# Side-chain replacements in a nanobody against a PqqD family protein

The nanobody covered a surface built mostly from the β-strands of a PqqD family protein from an Anaerolineales bacterium. Hydrophobic side chains lay across these strands, with acidic residues on one side and basic residues on another.

Target sequence: MTSQLIPAPPAGVISRRLDNETILVSPDAGKIRVLNEVGSHIWQLINGQNNVAAIEAALTAHYNVAPEQVRQDVRAFLDDLTRRGLLEWQTVNTA

Starting nanobody (VHH): QVQLQESGGGLVQAGGSLRLSCAASGRTSSLRIVGWFRQAPGKEREFVAAIVLRNGFTYDADSVKGRFAISRDNAKNTVYLQMNSLKPEDTAVYYCAAVGPNRYDFSIDDLQYWGQGTQVTVSS

Folding the sequences together gives this model.
Amino acid sequence: MTSQLIPAPPAGVISRRLDNETILVSPDAGKIRVLNEVGSHIWQLINGQNNVAAIEAALTAHYNVAPEQVRQDVRAFLDDLTRRGLLEWQTVNTA
Amino acid sequence: QVQLQESGGGLVQAGGSLRLSCAASGRTSSLRIVGWFRQAPGKEREFVAAIVLRNGFTYDADSVKGRFAISRDNAKNTVYLQMNSLKPEDTAVYYCAAVGPNRYDFSIDDLQYWGQGTQVTVSS
């Protein structure tokens, strides 16, 4: 059994896509966060089924940017959302 | 540099309506999110409503949902809070607040600009 950490939207966080941006709302904290185009793309992949490596691979395939830069940017983005209460992490066993 | 000035507060009877205005001056093209907080006597300042200026997305706190509506007039650099069906518990000082160009988080801990506040008093 191999456990993986999977990022997922927290309960109670609302998201809305408008144009190339995504708006996240945390009602309890009265927080609104606007994600740019790249952040919106990452957020679309945060669905409880993609581990961090899968998110990194998808962005590397989509944007013509060095894989190491993608890894750094994705991990910084996920850490920031986690610190702000806009992301949770789930442990799932791979089959 | 941005300055925010609230207006439109006052005394109103329960069930009545008021429209608050938040006029922005200075480098207003840099603003991203504008909204309202309120503070009743003896209580913490709480979120009321906000609008994302670029795309018009609005969000209202549950306590005012369906009664208050935030809107904007970009030509006048002004954001409005229409307050309908007012209750005595809506009595508070209402503060306009905003974040600008390098900030995309609208929360009490991240706000760059605050107005001086306008008093709303709802009598029974």

All structures and outcomes here came from computation, and none was measured in a laboratory. Residues are numbered sequentially along each chain, without an antibody numbering scheme. Every replacement was made in the nanobody and compared with the reference, the leading design at that point, which was initially the starting sequence.

Step 1. Y59V in CDR2 left predicted binding about the same. Tyr59 had rested against target Ile14, Val25 and Pro27, whereas valine touched Val25 and Ile32. Nanobody Ile33 and Phe106 also gained contact with target Ile32, perhaps making up for the lost ring. The reference kept its tyrosine.

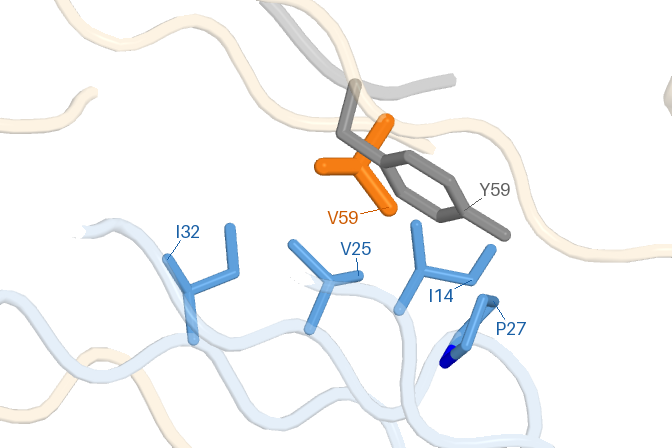
Y59V beside target Ile14, Val25, Pro27 and Ile32, with the old side chain gray, the new one orange and target residues blue. In every panel, a dashed line is a polar contact in that particular model; only those that persist from model to model count as bonds in the text.

Step 2. With F57W, also in CDR2, the modelled interaction got weaker. Tryptophan kept the contacts of Phe57 with target Arg16, Leu18, Ile23 and Val25 and added Ile32. However, nanobody Tyr59 lost target Pro27, and framework Phe47 lost target Gly30. The larger ring may have fitted only at its neighbors' expense, and it was not retained.

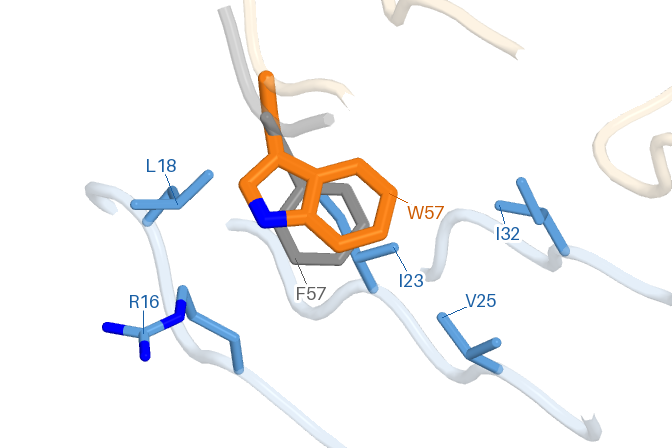
F57W among target Arg16, Leu18, Ile23, Val25 and Ile32.

Step 3. Y59R and F106I together were predicted to impair binding severely, and both were dropped. Tyr59 had covered a nonpolar target patch, while the backbone of Phe106, in CDR3, had hydrogen-bonded to that of target Ile32. The variant could not be placed reliably, and the two effects could not be separated.

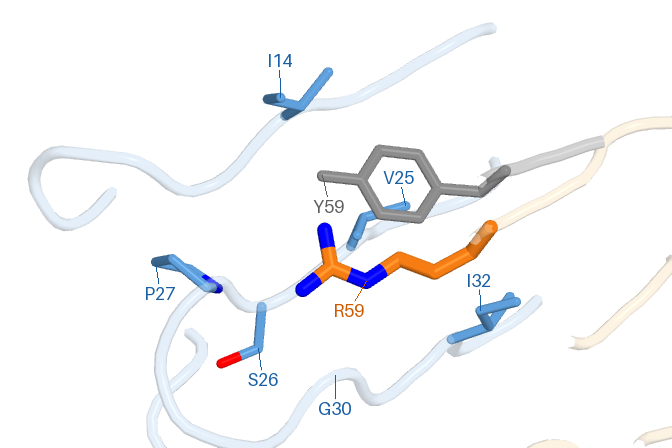
Y59R with target Ile14, Val25, Pro27 and Ile32.

Step 4. A50N in CDR2 was expected to reduce affinity sharply. Ala50 had only grazed target Ile32, and the variant had no dependable binding geometry. A larger, polar amide probably lacked both room and hydrogen-bond partners beside that hydrophobic residue, so even a light contact could constrain a position. Alanine stayed.

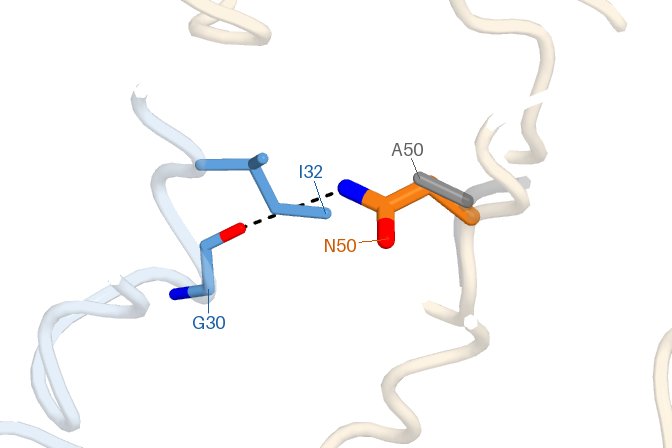
A50N near target Gly30 and Ile32.

Step 5. The F57L variant was predicted to bind more weakly and was set aside. Its placement on the target was uncertain. Leucine preserved hydrophobicity, but probably could not span target Arg16, Leu18, Ile23 and Val25 as the flat phenyl ring had.

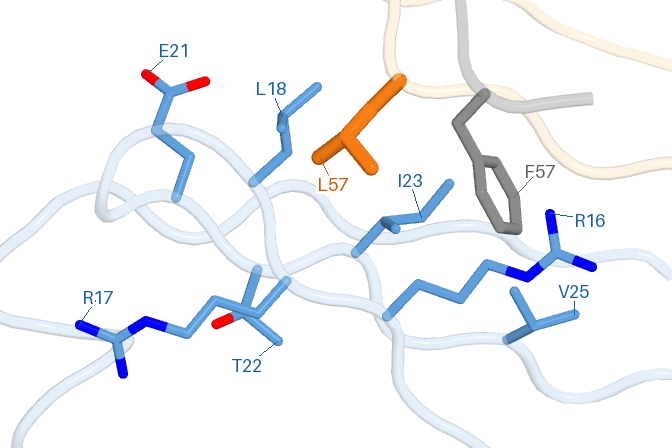
F57L with target Arg16, Leu18, Ile23 and Val25.

Step 6. When R54F was combined with F57L, the modelled interaction became much weaker. Arg54 in CDR2 had formed salt bridges with target Asp19 and Glu21, which phenylalanine cannot make. No reliable complex emerged. Since F57L alone had a milder effect, losing the charge likely added to the damage. Neither was kept.

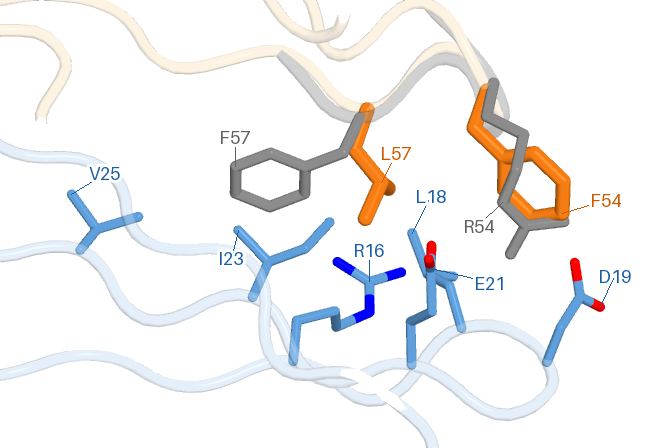
R54F and F57L laid onto the earlier design's pose, near target Arg16, Leu18, Asp19, Glu21, Ile23 and Val25.

Step 7. Y59K was predicted to impair binding. Like valine, lysine touched target Val25 and Ile32 and gave up Ile14 and Pro27. Nanobody Ile33 gained target Val34, but Phe57 lost target Arg16. Because valine had been tolerated, the likelier problem was a charge on this nonpolar patch. Tyr59 remained.

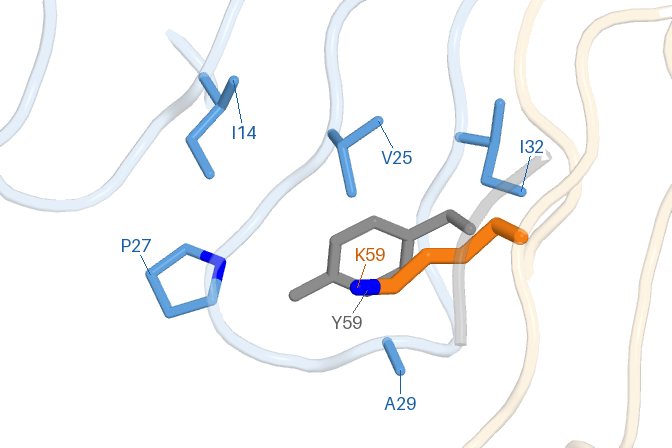
Y59K beside target Ile14, Val25, Pro27 and Ile32.

Step 8. V52P in CDR2 greatly weakened the modelled interaction and was discarded. Val52 had leaned on target Val34, and the proline variant had no well-defined position on the target. Proline restricts the backbone and lacks an amide hydrogen, so it may have distorted the loop carrying Arg54 and Phe57.

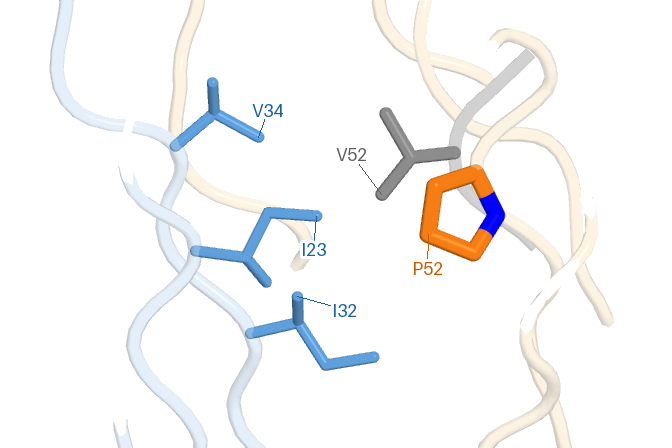
V52P near target Ile23, Ile32 and Val34.

Step 9. F57Y was expected to reduce affinity, and the reference again kept Phe57. The predicted arrangement was unreliable, but the added hydroxyl may have been poorly accommodated among target Leu18, Ile23 and Val25. With tryptophan and leucine also disfavored, this site appeared selective for shape as well as polarity.

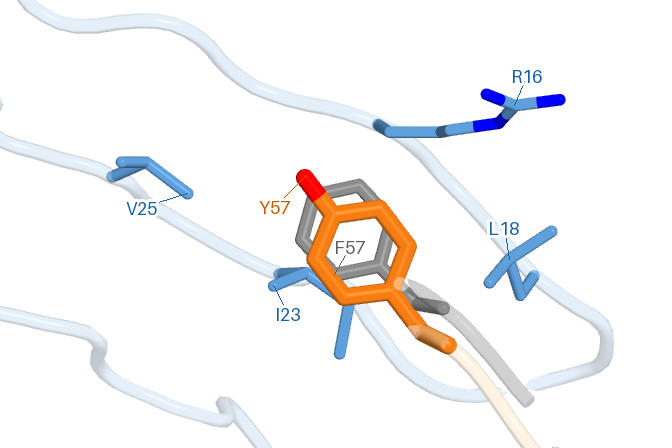
F57Y among target Arg16, Leu18, Ile23 and Val25.

Step 10. With Y104R in CDR3, the nanobody was predicted to bind more tightly, and it became the reference. Tyr104 had made a backbone hydrogen bond with target Val34, while arginine only brushed Ile32, Arg33 and Val34. Nanobody Asp105 traded close packing with target Arg84 for Lys31, and Phe47 lost target Gly30. These contacts did not explain the gain.

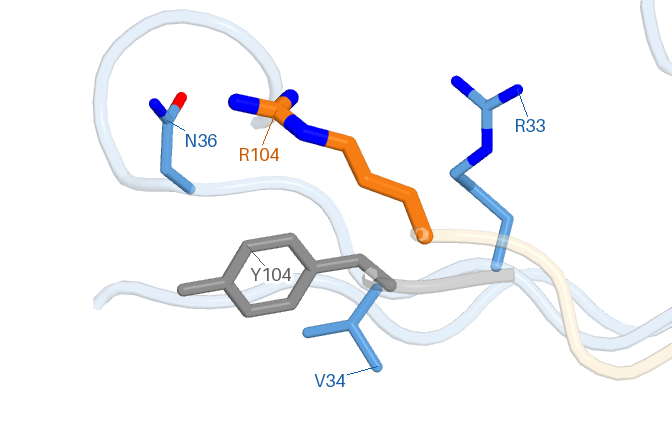
Y104R near target Arg33, Val34 and Asn36.

Step 11. S107R in CDR3 made the modelled interaction weaker. Ser107 had sat against target Lys31. Arginine kept that contact but brought a positive charge close to the lysine's own, making repulsion the likely cause. It was not carried forward.

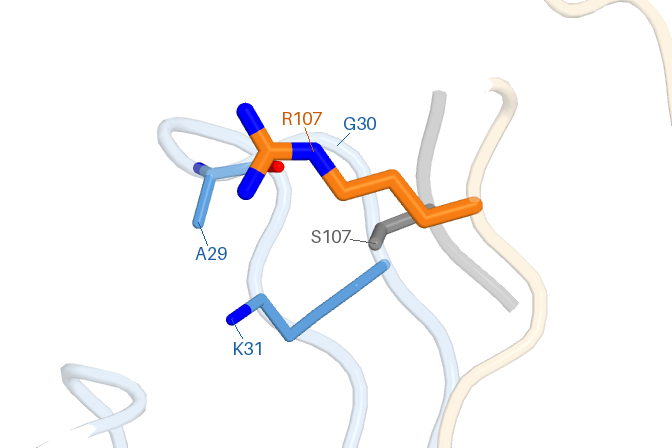
S107R beside target Ala29, Gly30 and Lys31.

Step 12. R54F, this time alone, was predicted to impair binding. In the current reference, Arg54 had formed a salt bridge with target Glu21. Phenylalanine still touched the glutamate but could not pair with its charge, and nanobody Arg104 now lay near the like-charged target Arg83. Both changes plausibly contributed, and Arg54 stayed.

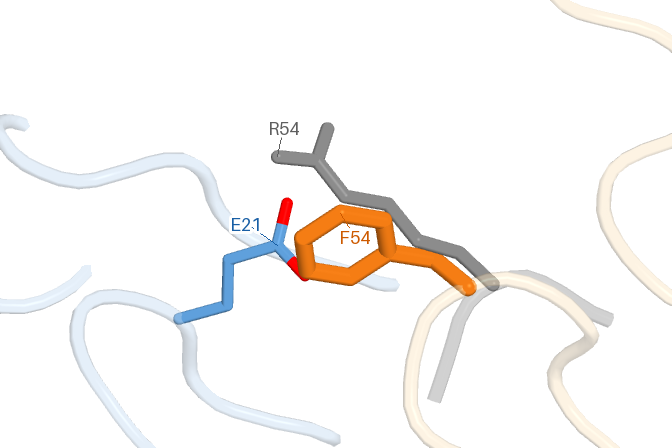
R54F next to target Glu21.

Step 13. Pairing I33S in CDR1 with I108T in CDR3 was expected to reduce affinity greatly. Nanobody Ile33 had lightly touched target Ile32 and Val34, and Ile108 had skimmed target Gly30. The variant's placement was doubtful. Smaller, polar side chains may have removed support from the loops, but neither replacement could be singled out, and both were dropped.

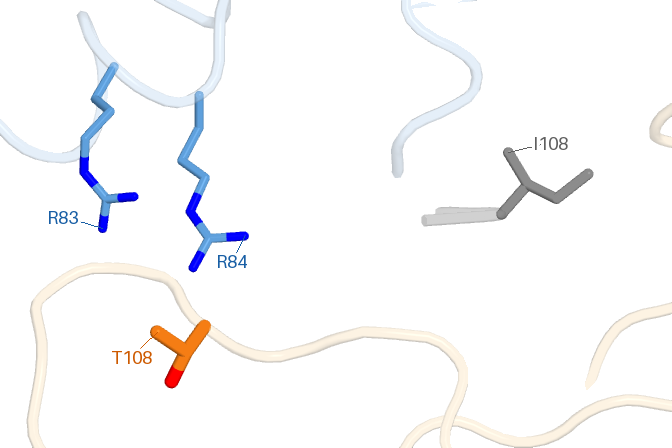
I108T laid onto the earlier design's pose, with target Arg83 and Arg84.

Step 14. The F106L variant was predicted to bind far more weakly. The backbone hydrogen bond with target Ile32 survived, and the only contact lost was between nanobody Asp105 and target Lys31. That hardly accounted for so large a drop, though the ring may have helped shape CDR3. Phe106 was retained.

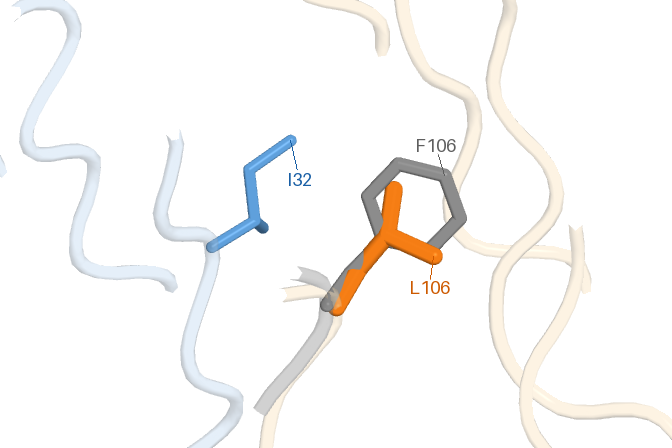
F106L beside target Ile32.

Step 15. F106D also made the modelled interaction much weaker and was rejected. No trustworthy complex was obtained. Aspartate could in principle offer the same backbone bond, but it put a charge near hydrophobic target Ile32. Together with the leucine result, this suggested a need for the large aromatic side chain itself.

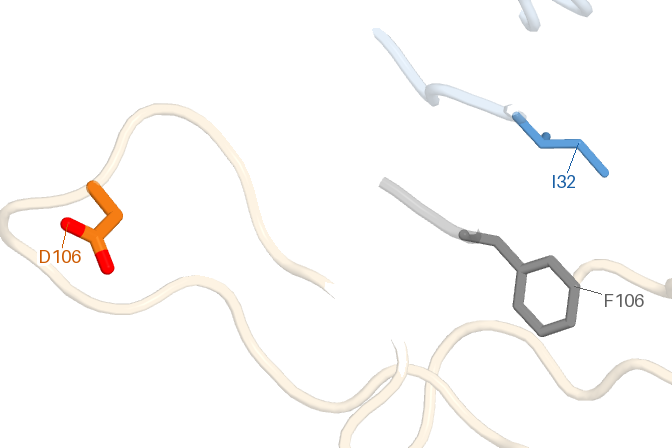
F106D laid onto the earlier design's pose, beside target Ile32.

Step 16. N55Y in CDR2 and S107G in CDR3 were together expected to enhance affinity, and both entered the reference. Asn55 had touched only target Leu18, whereas tyrosine also reached Asp19 and Glu21 and hydrogen-bonded to the latter. Gly107 made just faint contact with target Gly30 and Lys31. Elsewhere, nanobody Arg104 gained a backbone bond with target Val34, Phe47 regained target Gly30, Val52 shifted from target Val34 to Ile23, and Asp105 lost target Lys31. A ring with a polar tip seemed suited to this mixed patch, but neither replacement was tested alone.

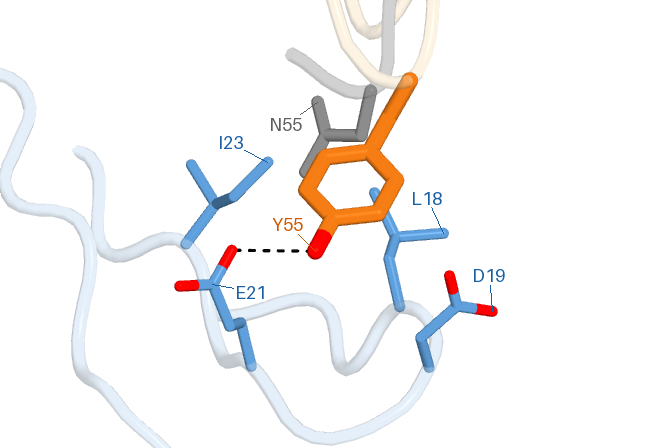
N55Y with target Leu18, Asp19, Glu21 and Ile23.

Step 17. N102D in CDR3 made no appreciable difference to predicted binding. Neither asparagine nor aspartate held a lasting contact with the target, so the new charge presumably had nothing to pair with or repel. The reference kept Asn102.

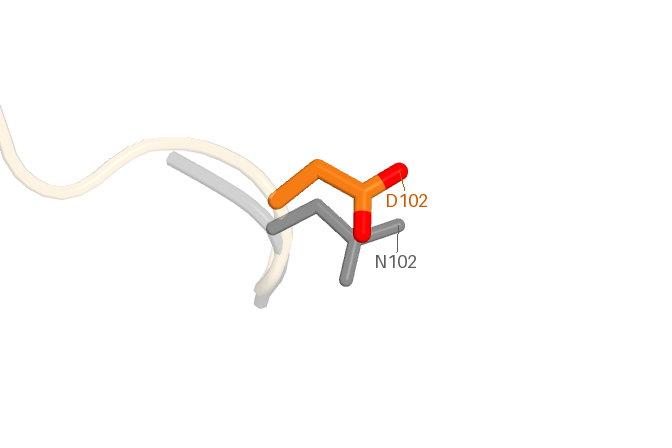
N102D, with no target residue close enough to be drawn.

Step 18. I33M in CDR1 was predicted to improve binding and was adopted. Where isoleucine had only grazed target Ile32 and Val34, methionine settled against both, probably because its longer, flexible chain filled the gap. Nanobody Arg104 gained a hydrogen bond to the backbone of target Val34 and contact with Asn36, although Phe106 lost its packing against target Ile32.

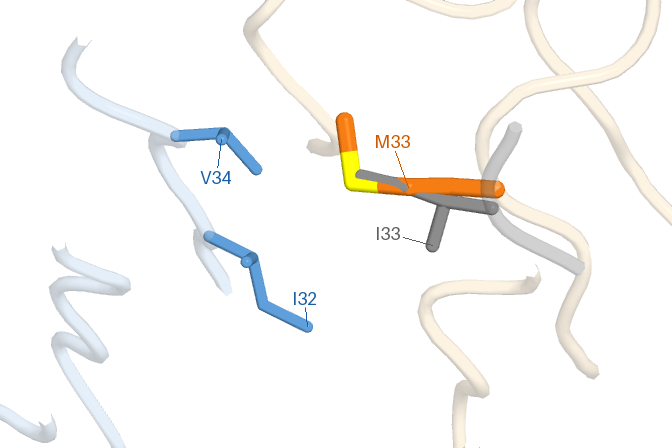
I33M beside target Ile32 and Val34.

Step 19. R32Y in CDR1 combined with D105L in CDR3 was predicted to impair binding severely, and neither was kept. Nanobody Arg32 had no persistent target contact, while Asp105 had formed salt bridges with target Arg33 and Arg84. The variant could not be positioned with confidence. Losing those charge pairs was a plausible cause, but a contribution from R32Y could not be excluded.

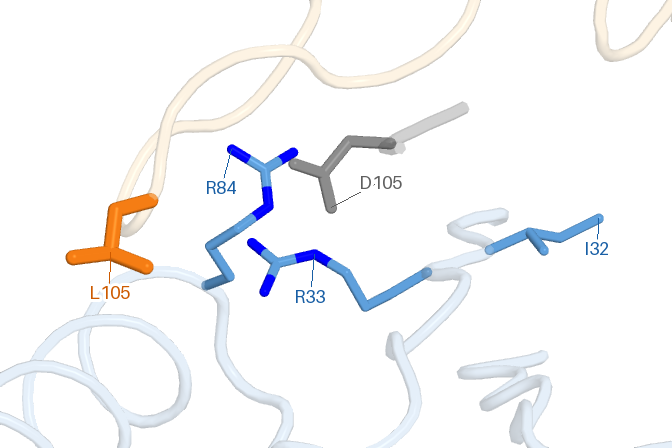
D105L laid onto the earlier design's pose, near target Ile32, Arg33 and Arg84.

The best design overall was the reference from step 18, carrying I33M, N55Y, Y104R and S107G. It was predicted to bind far more tightly than the starting nanobody, with a confidently modelled interface.

Final nanobody: QVQLQESGGGLVQAGGSLRLSCAASGRTSSLRMVGWFRQAPGKEREFVAAIVLRYGFTYDADSVKGRFAISRDNAKNTVYLQMNSLKPEDTAVYYCAAVGPNRRDFGIDDLQYWGQGTQVTVSS

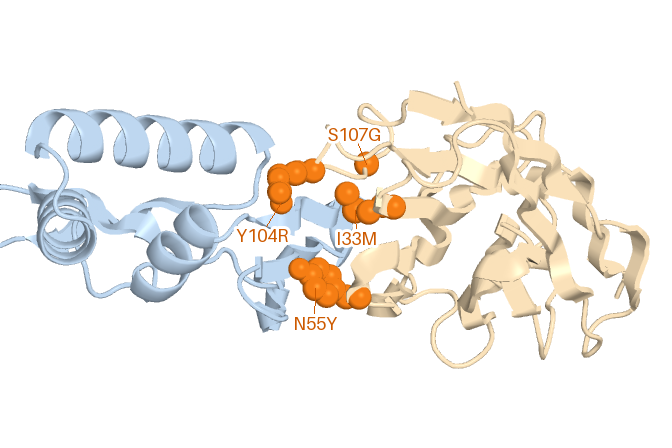
The final complex, with the target pale blue, the nanobody pale orange and side chains that differ from the start as orange spheres.

On the target's hydrophobic strands, the predictions favored closely fitted nonpolar side chains: nanobody Met33 against target Ile32 and Val34, Val52 against Ile23 and Val34, and Phe57 across Arg16, Leu18, Ile23 and Val25. Nanobody position 59 accepted tyrosine or valine, and position 50 did better with alanine than asparagine. CDR3 held the target strand through backbone hydrogen bonds, from Arg104 to target Val34 and from Phe106 to target Ile32, and phenylalanine was preferred at 106.

Around this core, the favored design complemented the target's charges. Target Glu21 received a hydrogen bond from nanobody Tyr55 and, in the final model, a salt bridge from Arg104. Arginine had also been preferred to phenylalanine at nearby nanobody position 54. On the basic side, nanobody Asp105 paired with target Arg33 and Arg84, and Asp110 with Arg84. The predictions argued against positive charge at nanobody positions 59 and 107, proline at 52, and exchanging Phe57 or Phe106, even for other hydrophobic residues.